# Mutating a minibinder against Ena/VASP-like protein

The target is Ena/VASP-like protein.

Target sequence: LSTSEQSICQARASVMVYDDASKKWVPIKPGQQGFSRINIYHNTANNTFRVVGVKLQDQQVVINYSIVKGLKYNQATPTFHQWRDARQVYGLNFASKEEATTFSNAMLFALNVLSSPDSGDESF

Starting binder sequence: SEDDLKEFMKQINALTVYYLKLRSEGGEDEELDDEELAEALEILKGMDPETKREFFNNILAFMFAD

Predicted structure:
Amino acid sequence: LSTSEQSICQARASVMVYDDASKKWVPIKPGQQGFSRINIYHNTANNTFRVVGVKLQDQQVVINYSIVKGLKYNQATPTFHQWRDARQVYGLNFASKEEATTFSNAMLFALNVLSSPDSGDESF
Amino acid sequence: SEDDLKEFMKQINALTVYYLKLRSEGGEDEELDDEELAEALEILKGMDPETKREFFNNILAFMFAD
């Protein structure tokens, strides 16, 4: 965590990926079933965002994902959200609807900032 | 809860197996596929129909969109 990063949300969720080889949703880290604390960090120096999840039980980092412009974020159910990239489909199974909403609002904010020419593209 | 997480994952994984079996070319290891399908069908039998539709239309459709 750099000193130029600021958390814009916190939510508890279990972090999963779809494993195409086994055709199953699995924990992103083996043996890392259960809830993590998920933050979205905003690096205000360069206007970038990342999703960082830390397992509540043992404080291990289970996800550190740079949010890219154009990421499609799917609020599939009130407590399960997902996104995909060229390699994997990621899923967050939230502890509550309230935490899911908090997280999705922050994610949509981040994606809006990344997609806006006025905020992200002008000088750097 | 963690038990709710495990049940959710069982359910979505069962739906995924069922969907992929219906879409697949078939013909791989069908004996292993048949066992997986049988397990998935048992789980799906216990699921509420509206929940199955929600998972299929909202989760699986996104996962397998082109």

All structures and mutational effects described here come from computation rather than experiment.

## 1. Glu54Val/Ile59Val/Met63Glu

Binder Glu54 and Ile59 rest on target Thr77, and Ile59 also meets target Phe80. Binder Met63 lies against target Tyr18 and Trp25, its backbone hydrogen-bonded to target Arg84. Predicted affinity decreases sharply, and no reliable complex emerges. Placing a charge against aromatic rings at position 63 is a plausible cause.

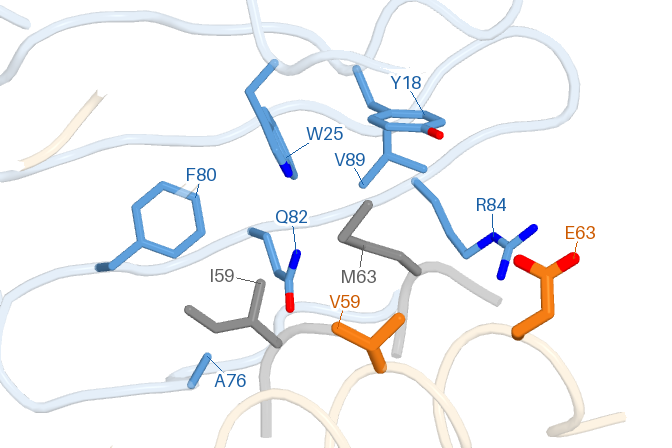
Met63Glu and Ile59Val overlaid on the parent pose (old side chains gray, new orange), near target Tyr18, Trp25 and Phe80 (blue). In every panel, a dashed line is a polar contact in that particular model; the text counts only contacts that most of the models share.

## 2. Lys6Ser/Asn13Trp

Lys6 grazes target Gln33, while Asn13 contacts target Lys24 and Trp25, hydrogen-bonding to the latter's backbone. The pair is predicted to be very harmful, and the binder cannot be placed with confidence. A bulky indole probably cannot reproduce the small amide's hydrogen bond.

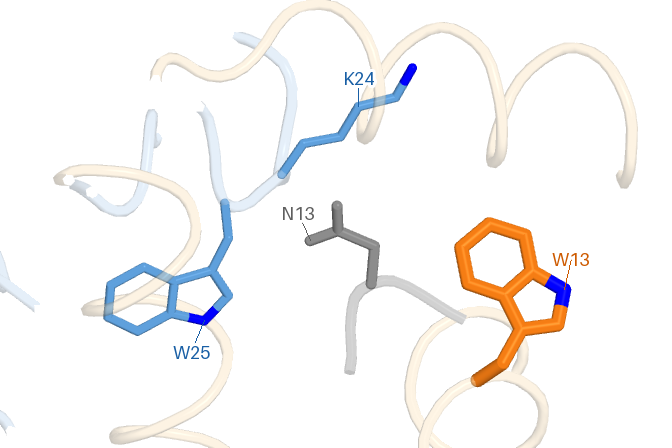
Asn13Trp overlaid on the parent pose, beside target Lys24 and Trp25.

## 3. Leu5Gln/Lys6Glu/Glu30Pro

Leu5 sits among target Ser14, Gly34, Phe35 and Asn93. Lys6 brushes target Gln33, and Glu30, in a loop, has no lasting target contact. Predicted affinity increases, and this design becomes the parent sequence.

Gln5 still lies against target Phe35 and Asn93, but adds hydrogen bonds to target Ser14 and the backbone of Asn93 and Phe94. An amide can satisfy polar groups that leucine merely covers, which probably explains the gain, although the mutation is not tested alone. Neither Glu6 nor Pro30 engages the target. Elsewhere, binder Met9 gains target Phe80, while binder Ile12 loses target Trp25.

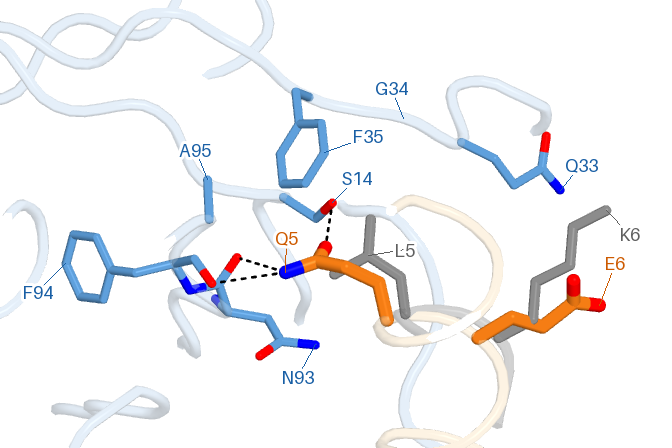
Leu5Gln and Lys6Glu with target Ser14, Phe35, Asn93 and Phe94.

## 4. Phe8Leu/Asn58Trp

Phe8 leans on target Phe80. Asn58 hydrogen-bonds to the backbone of target Ala76 and, through its own backbone, to target Asn74. The modelled interaction gets much weaker, leaving no dependable pose. Tryptophan may crowd a site suited to a small polar residue, while leucine gives up an aromatic contact.

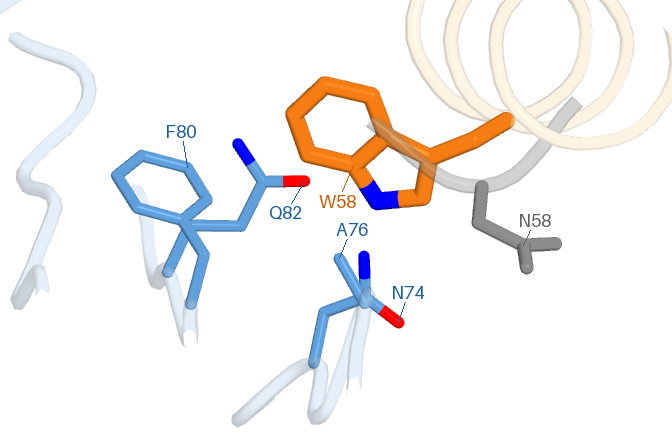
Asn58Trp overlaid on the parent pose, near target Asn74 and Ala76.

## 5. Glu2Gln/Glu54Leu/Ile59Leu

Glu2 contacts target Phe35, Glu54 skims target Pro78, and Ile59 covers target Thr77 and Phe80. This design is predicted to bind more weakly. Gln2 and Leu54 make little or no contact, and Leu59 trades target Thr77 for Ala76. Several small packing losses may add up.

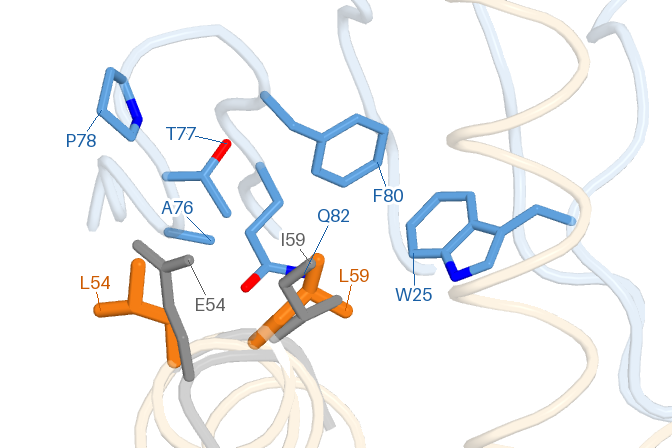
Ile59Leu and Glu54Leu with target Ala76, Thr77, Pro78 and Phe80.

## 6. Glu54Gln/Ile59Leu/Phe64Tyr

Glu54 lies at the edge of target Pro78, Ile59 on target Thr77 and Phe80, and Phe64 on target Tyr18. A large decrease in predicted affinity follows. Tyr64 adds a hydrogen bond to target Tyr18, while Leu59 again leaves target Thr77. The contacts do not explain so large a loss.

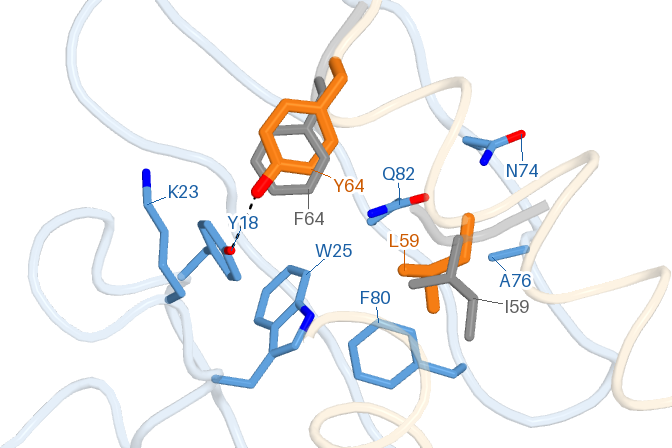
Ile59Leu and Phe64Tyr with target Tyr18, Ala76 and Phe80.

## 7. Glu2Trp/Phe55Ser/Phe64Leu

The original residues touch target Phe35, Thr77 and Tyr18, respectively. The combination is predicted to be deleterious. Trp2 spreads over target Ser14, Gln33, Gly34 and Phe35, but Ser55 loses contact and Leu64 only grazes target Arg84. Removing both phenyl rings apparently outweighs the new packing.

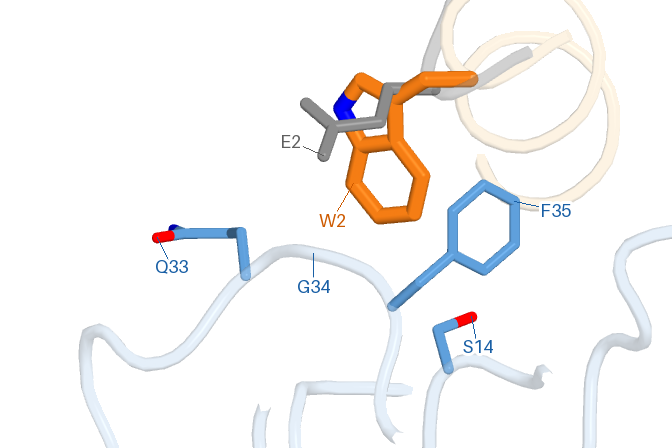
Glu2Trp with target Ser14, Gln33, Gly34 and Phe35.

## 8. Ser1Val/Met9Leu/Phe55Arg

Ser1 has no stable partner, Met9 nestles among target Met16, Trp25 and Phe80, and Phe55 covers target Thr77. The modelled interaction gets weaker. Val1 picks up target Phe35, but Leu9 loses target Phe80 and Arg55 disengages. Branched leucine may lack methionine's flexible reach.

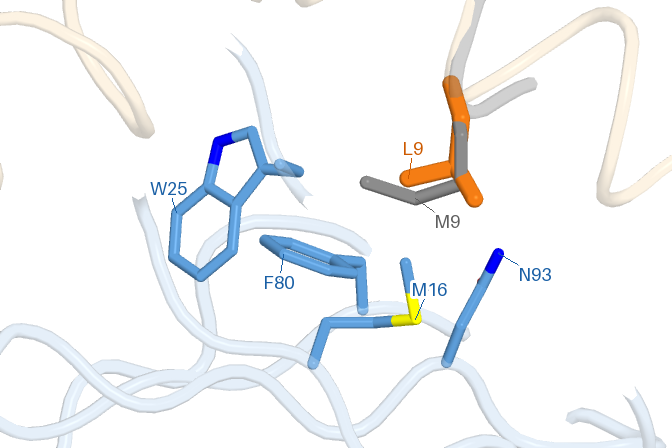
Met9Leu with target Met16, Trp25 and Phe80.

## 9. Phe8Leu/Phe55Tyr/Phe62Ile

Phe8 meets target Phe80, Phe55 meets target Thr77, and Phe62 lies across target Asn74, Gln82, Trp83 and Arg84. Binding is predicted to be far weaker. Tyr55 and Ile62 keep those partners, but Leu8 scarcely reaches target Phe80, and binder Ile59 loses it. Poorer packing around that ring is a likely contributor.

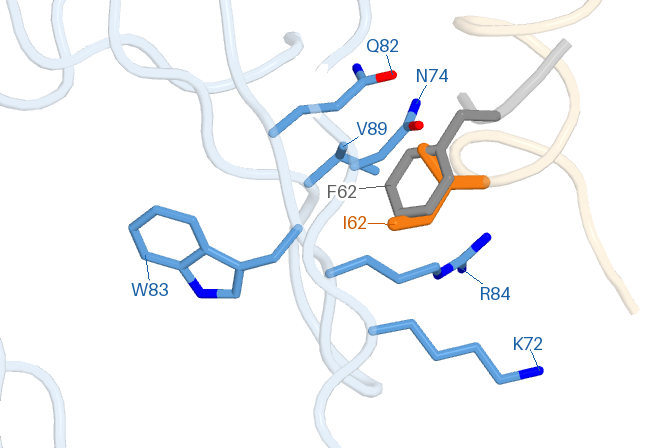
Phe62Ile with target Asn74, Gln82, Trp83 and Arg84.

## 10. Met9Phe/Phe62Ala

Met9 bridges target Met16, Trp25 and Phe80, while Phe62 covers the patch around target Gln82. Predicted affinity decreases. Phe9 misses target Phe80 despite its size, and Ala62 retains only glancing contacts, losing the backbone hydrogen bond to target Arg84. Shape seems to matter at position 9, and alanine is probably too small at 62.

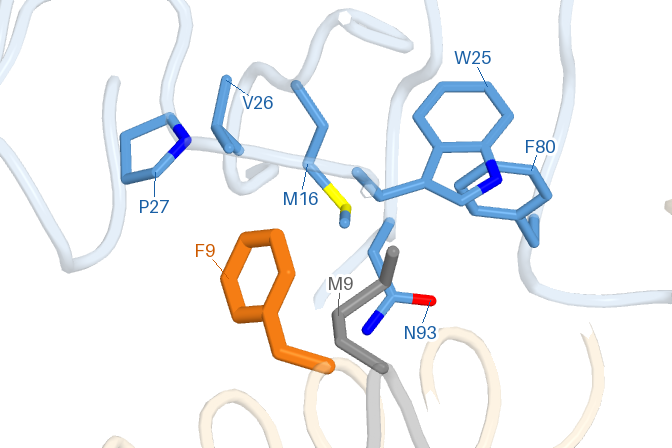
Met9Phe with target Met16, Trp25 and Phe80.

## 11. Phe55Glu/Ile59Val/Phe62Tyr

Phe55 and Ile59 share target Thr77, and Phe62 spans target Asn74 and Gln82 through Arg84. These mutations are predicted to be strongly deleterious. Glu55 stays on target Thr77, Val59 exchanges it for Ala76, and Tyr62 adds hydrogen bonds to the target backbone at Lys72 and Arg84. The cost of stripping water from the new polar groups may exceed what those bonds return.

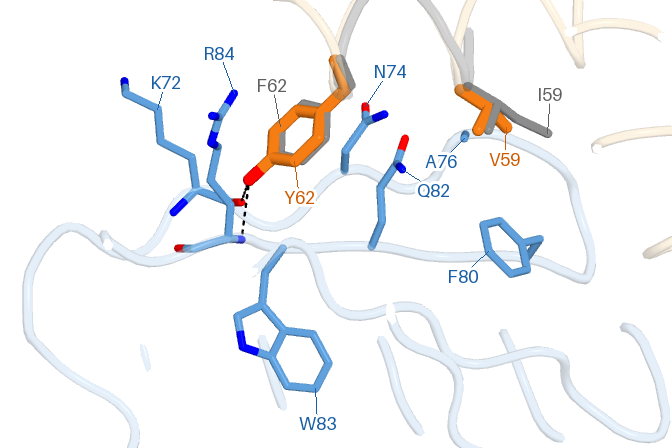
Phe62Tyr and Ile59Val with target Lys72, Ala76, Phe80 and Arg84.

## 12. Met9Ala/Asp66Asn

Met9 fills the space between target Met16, Trp25 and Phe80, whereas Asp66 only brushes target Arg84. The modelled interaction gets far weaker, with no trustworthy binding geometry. Alanine would presumably leave a gap in this hydrophobic cluster.

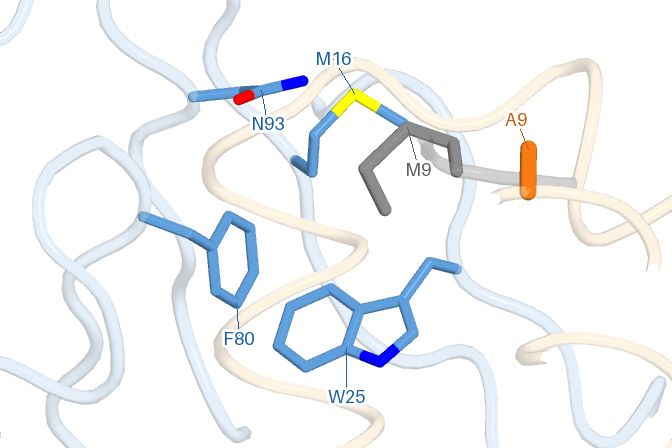
Met9Ala overlaid on the parent pose, among target Met16, Trp25 and Phe80.

## 13. Phe62Leu/Phe64Met

Phe62 rests on target Asn74 and Gln82 through Arg84, and Phe64 on target Tyr18. Predicted affinity decreases steeply. The binder shifts: Leu62 moves to target Arg87, Gln88 and Val89, Met64 disengages, and binder Asn58 loses its hydrogen bonds to the target. The two rings may help hold the third helix in register.

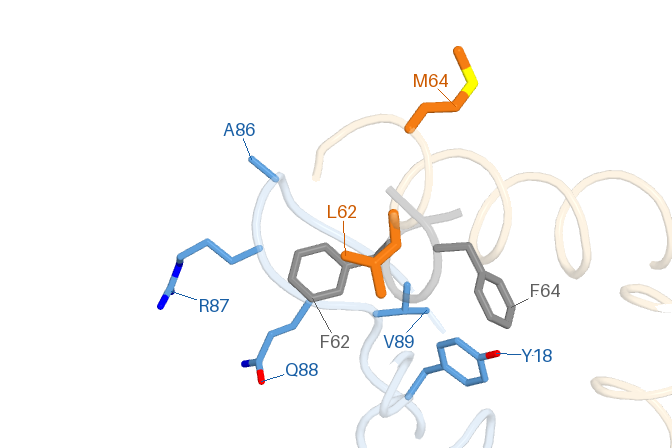
Phe62Leu and Phe64Met, with the parent overlaid on the new pose, near target Tyr18, Arg87, Gln88 and Val89.

## 14. Gln5Glu/Asp33Ser/Ile59Val

Gln5 hydrogen-bonds to target Ser14, Asn93 and Phe94, Asp33 has no steady partner, and Ile59 contacts target Thr77 and Phe80. The set is predicted to be harmful. Glu5 keeps target Ser14 but swaps the other bonds for one to target Gly34, and Val59 loses target Thr77. Unlike an amide, a carboxylate cannot donate hydrogen bonds, which may account for the swap.

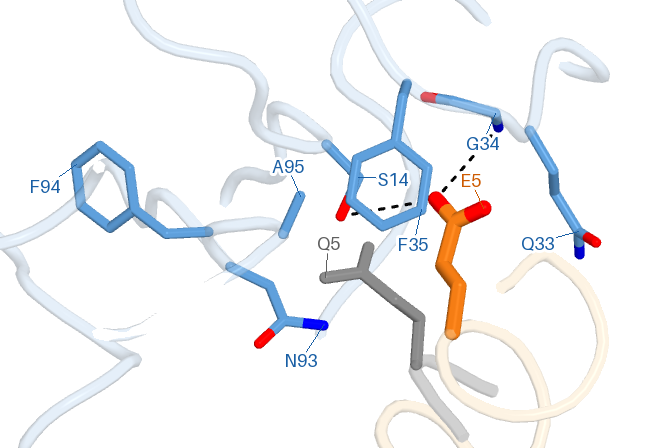
Gln5Glu with target Ser14, Gly34, Asn93 and Phe94.

## 15. Ile12Leu/Ile43Val

Ile12 touches target Phe80, while Ile43, in the second helix, makes no persistent target contact. This design is predicted to bind more tightly and becomes the parent sequence. Leu12 reaches both target Trp25 and Phe80, and Val43 stays out of the interface. Branching farther from the backbone probably lets leucine bridge the two rings, though an indirect effect of Val43 is possible.

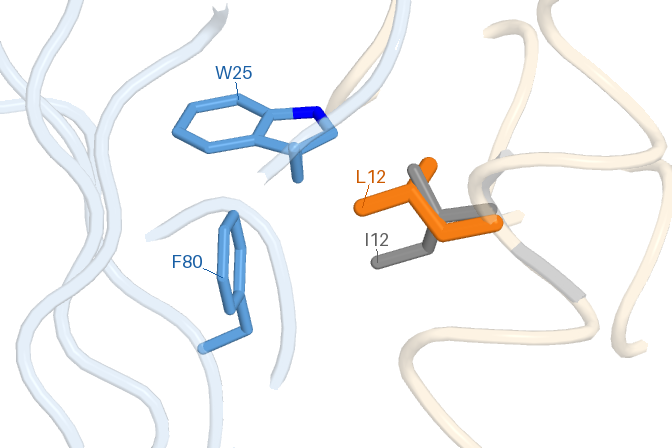
Ile12Leu with target Trp25 and Phe80.

## 16. Glu2Leu/Glu54Leu/Ile59Val

In the new parent sequence, Glu2 grazes target Phe35, Glu54 rests on target Thr77, and Ile59 spans target Ala76, Thr77 and Phe80. The modelled interaction weakens. Leu2 remains peripheral and Leu54 keeps its partner, but Val59 loses target Thr77, and binder Gln5 loses its bond to target Phe94. Valine may be too short for this site.

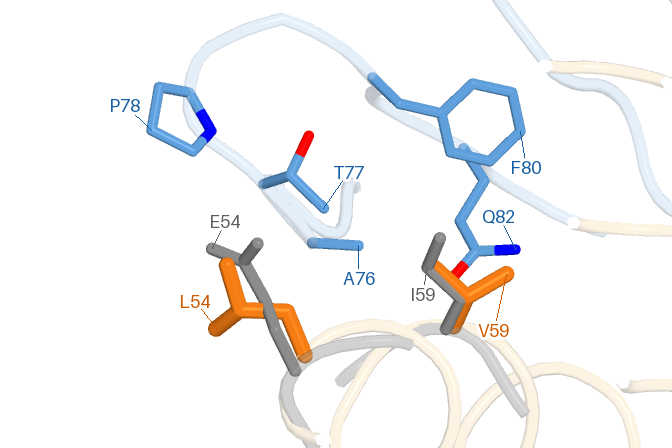
Ile59Val and Glu54Leu with target Ala76, Thr77 and Phe80.

## 17. Met9Leu/Ile59Val/Ala65Pro

Met9 and Ile59 both contact target Phe80, and the Ala65 backbone hydrogen-bonds to target Arg84. Predicted affinity decreases greatly, and the pose is too uncertain to assign contacts. Proline may distort the backbone that receives this bond, compounding poorer packing at the other two positions.

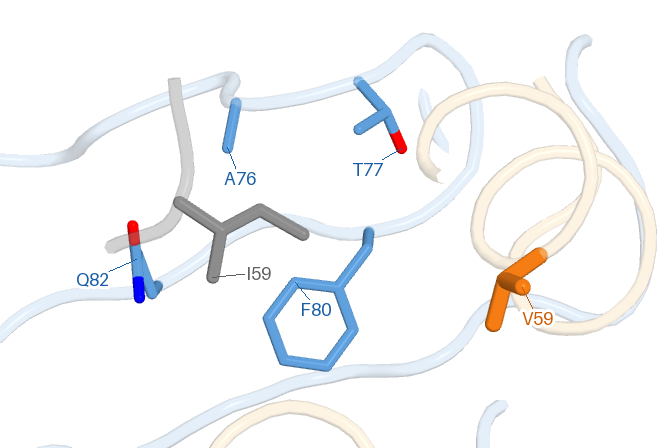
Ile59Val overlaid on the parent pose, near target Ala76, Thr77 and Phe80.

## 18. Tyr18Leu/Glu28Leu/Glu54Leu

The binder's own Tyr18 and Glu28 have no lasting target contacts, while Glu54 meets target Thr77. The design is predicted to bind much more weakly. Leu54 merely skims target Ala76, binder Gln5 loses a hydrogen bond to target Asn93, and binder Met9 loses target Phe80. Leu18 and Leu28 stay outside the interface, so an effect on the binder's fold is possible.

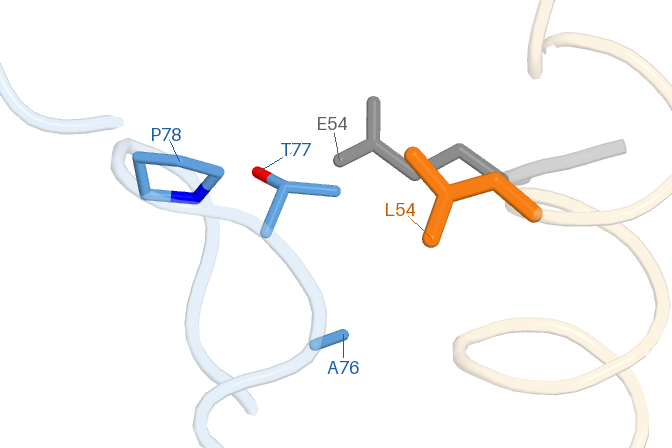
Glu54Leu with target Ala76, Thr77 and Pro78.

## 19. Met9Leu/Glu54Leu/Ile59Val

Met9 contacts target Met16, Trp25 and Phe80, while Glu54 and Ile59 share target Thr77. Together the mutations are predicted to be harmful. Leu9 moves to target Trp25 and Pro27, contact with target Thr77 fades, and binder Gln5 loses its bonds to the target backbone. A new salt bridge between binder Glu36 and target Lys24 apparently cannot compensate.

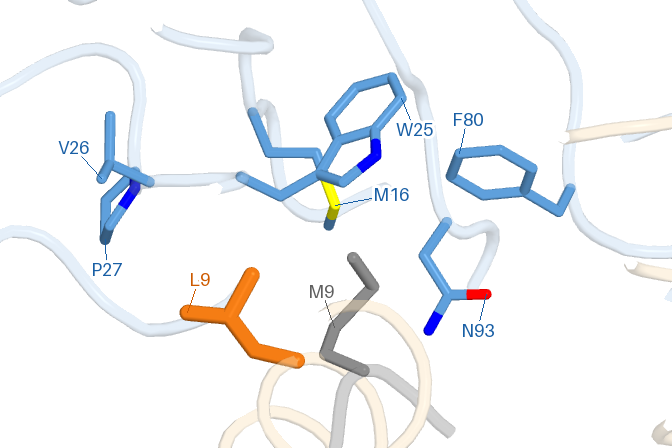
Met9Leu with target Met16, Trp25, Pro27 and Phe80.

## What the target asks of a binder

Design 15 ranks best overall, carrying Leu5Gln/Lys6Glu/Ile12Leu/Glu30Pro/Ile43Val relative to the start, and its interface is predicted with confidence.

Final sequence: SEDDQEEFMKQLNALTVYYLKLRSEGGEDPELDDEELAEALEVLKGMDPETKREFFNNILAFMFAD

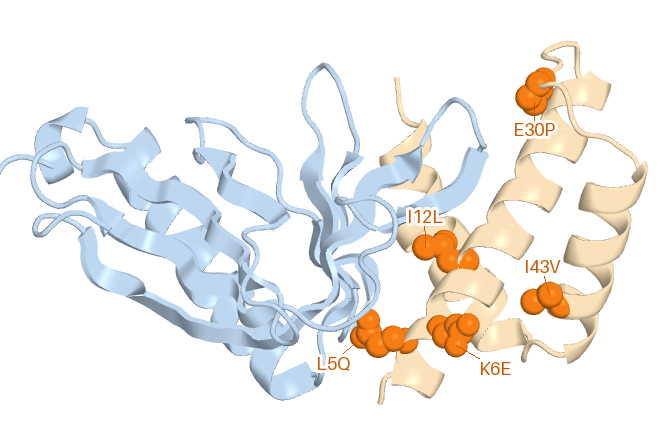
The final complex, with the target pale blue, the binder pale orange and mutated side chains as orange spheres.

On the binder's first helix, the predictions favor hydrophobic Phe8, Met9 and Leu12 against the cluster formed by target Met16, Trp25 and Phe80. Neutral amides flank them: Gln5 bonds to target Ser14, Asn93 and Phe94, and Asn13 to the backbone of target Trp25.

On the third helix, they favor Asn58 for hydrogen bonds to target Asn74 and Ala76, and Ile59 for spanning target Ala76, Thr77 and Phe80. Phe62 covers the patch around target Gln82, Met63 and Phe64 meet target Tyr18, and the nearby binder backbone engages target Arg84.

Because mutations come in groups, individual blame is uncertain. Still, the predictions disfavor designs that put tryptophan at binder position 13 or 58, place a negative charge at 5 or 63, reshape Met9 or Ile59, or replace the interface phenylalanines, even when new contacts form.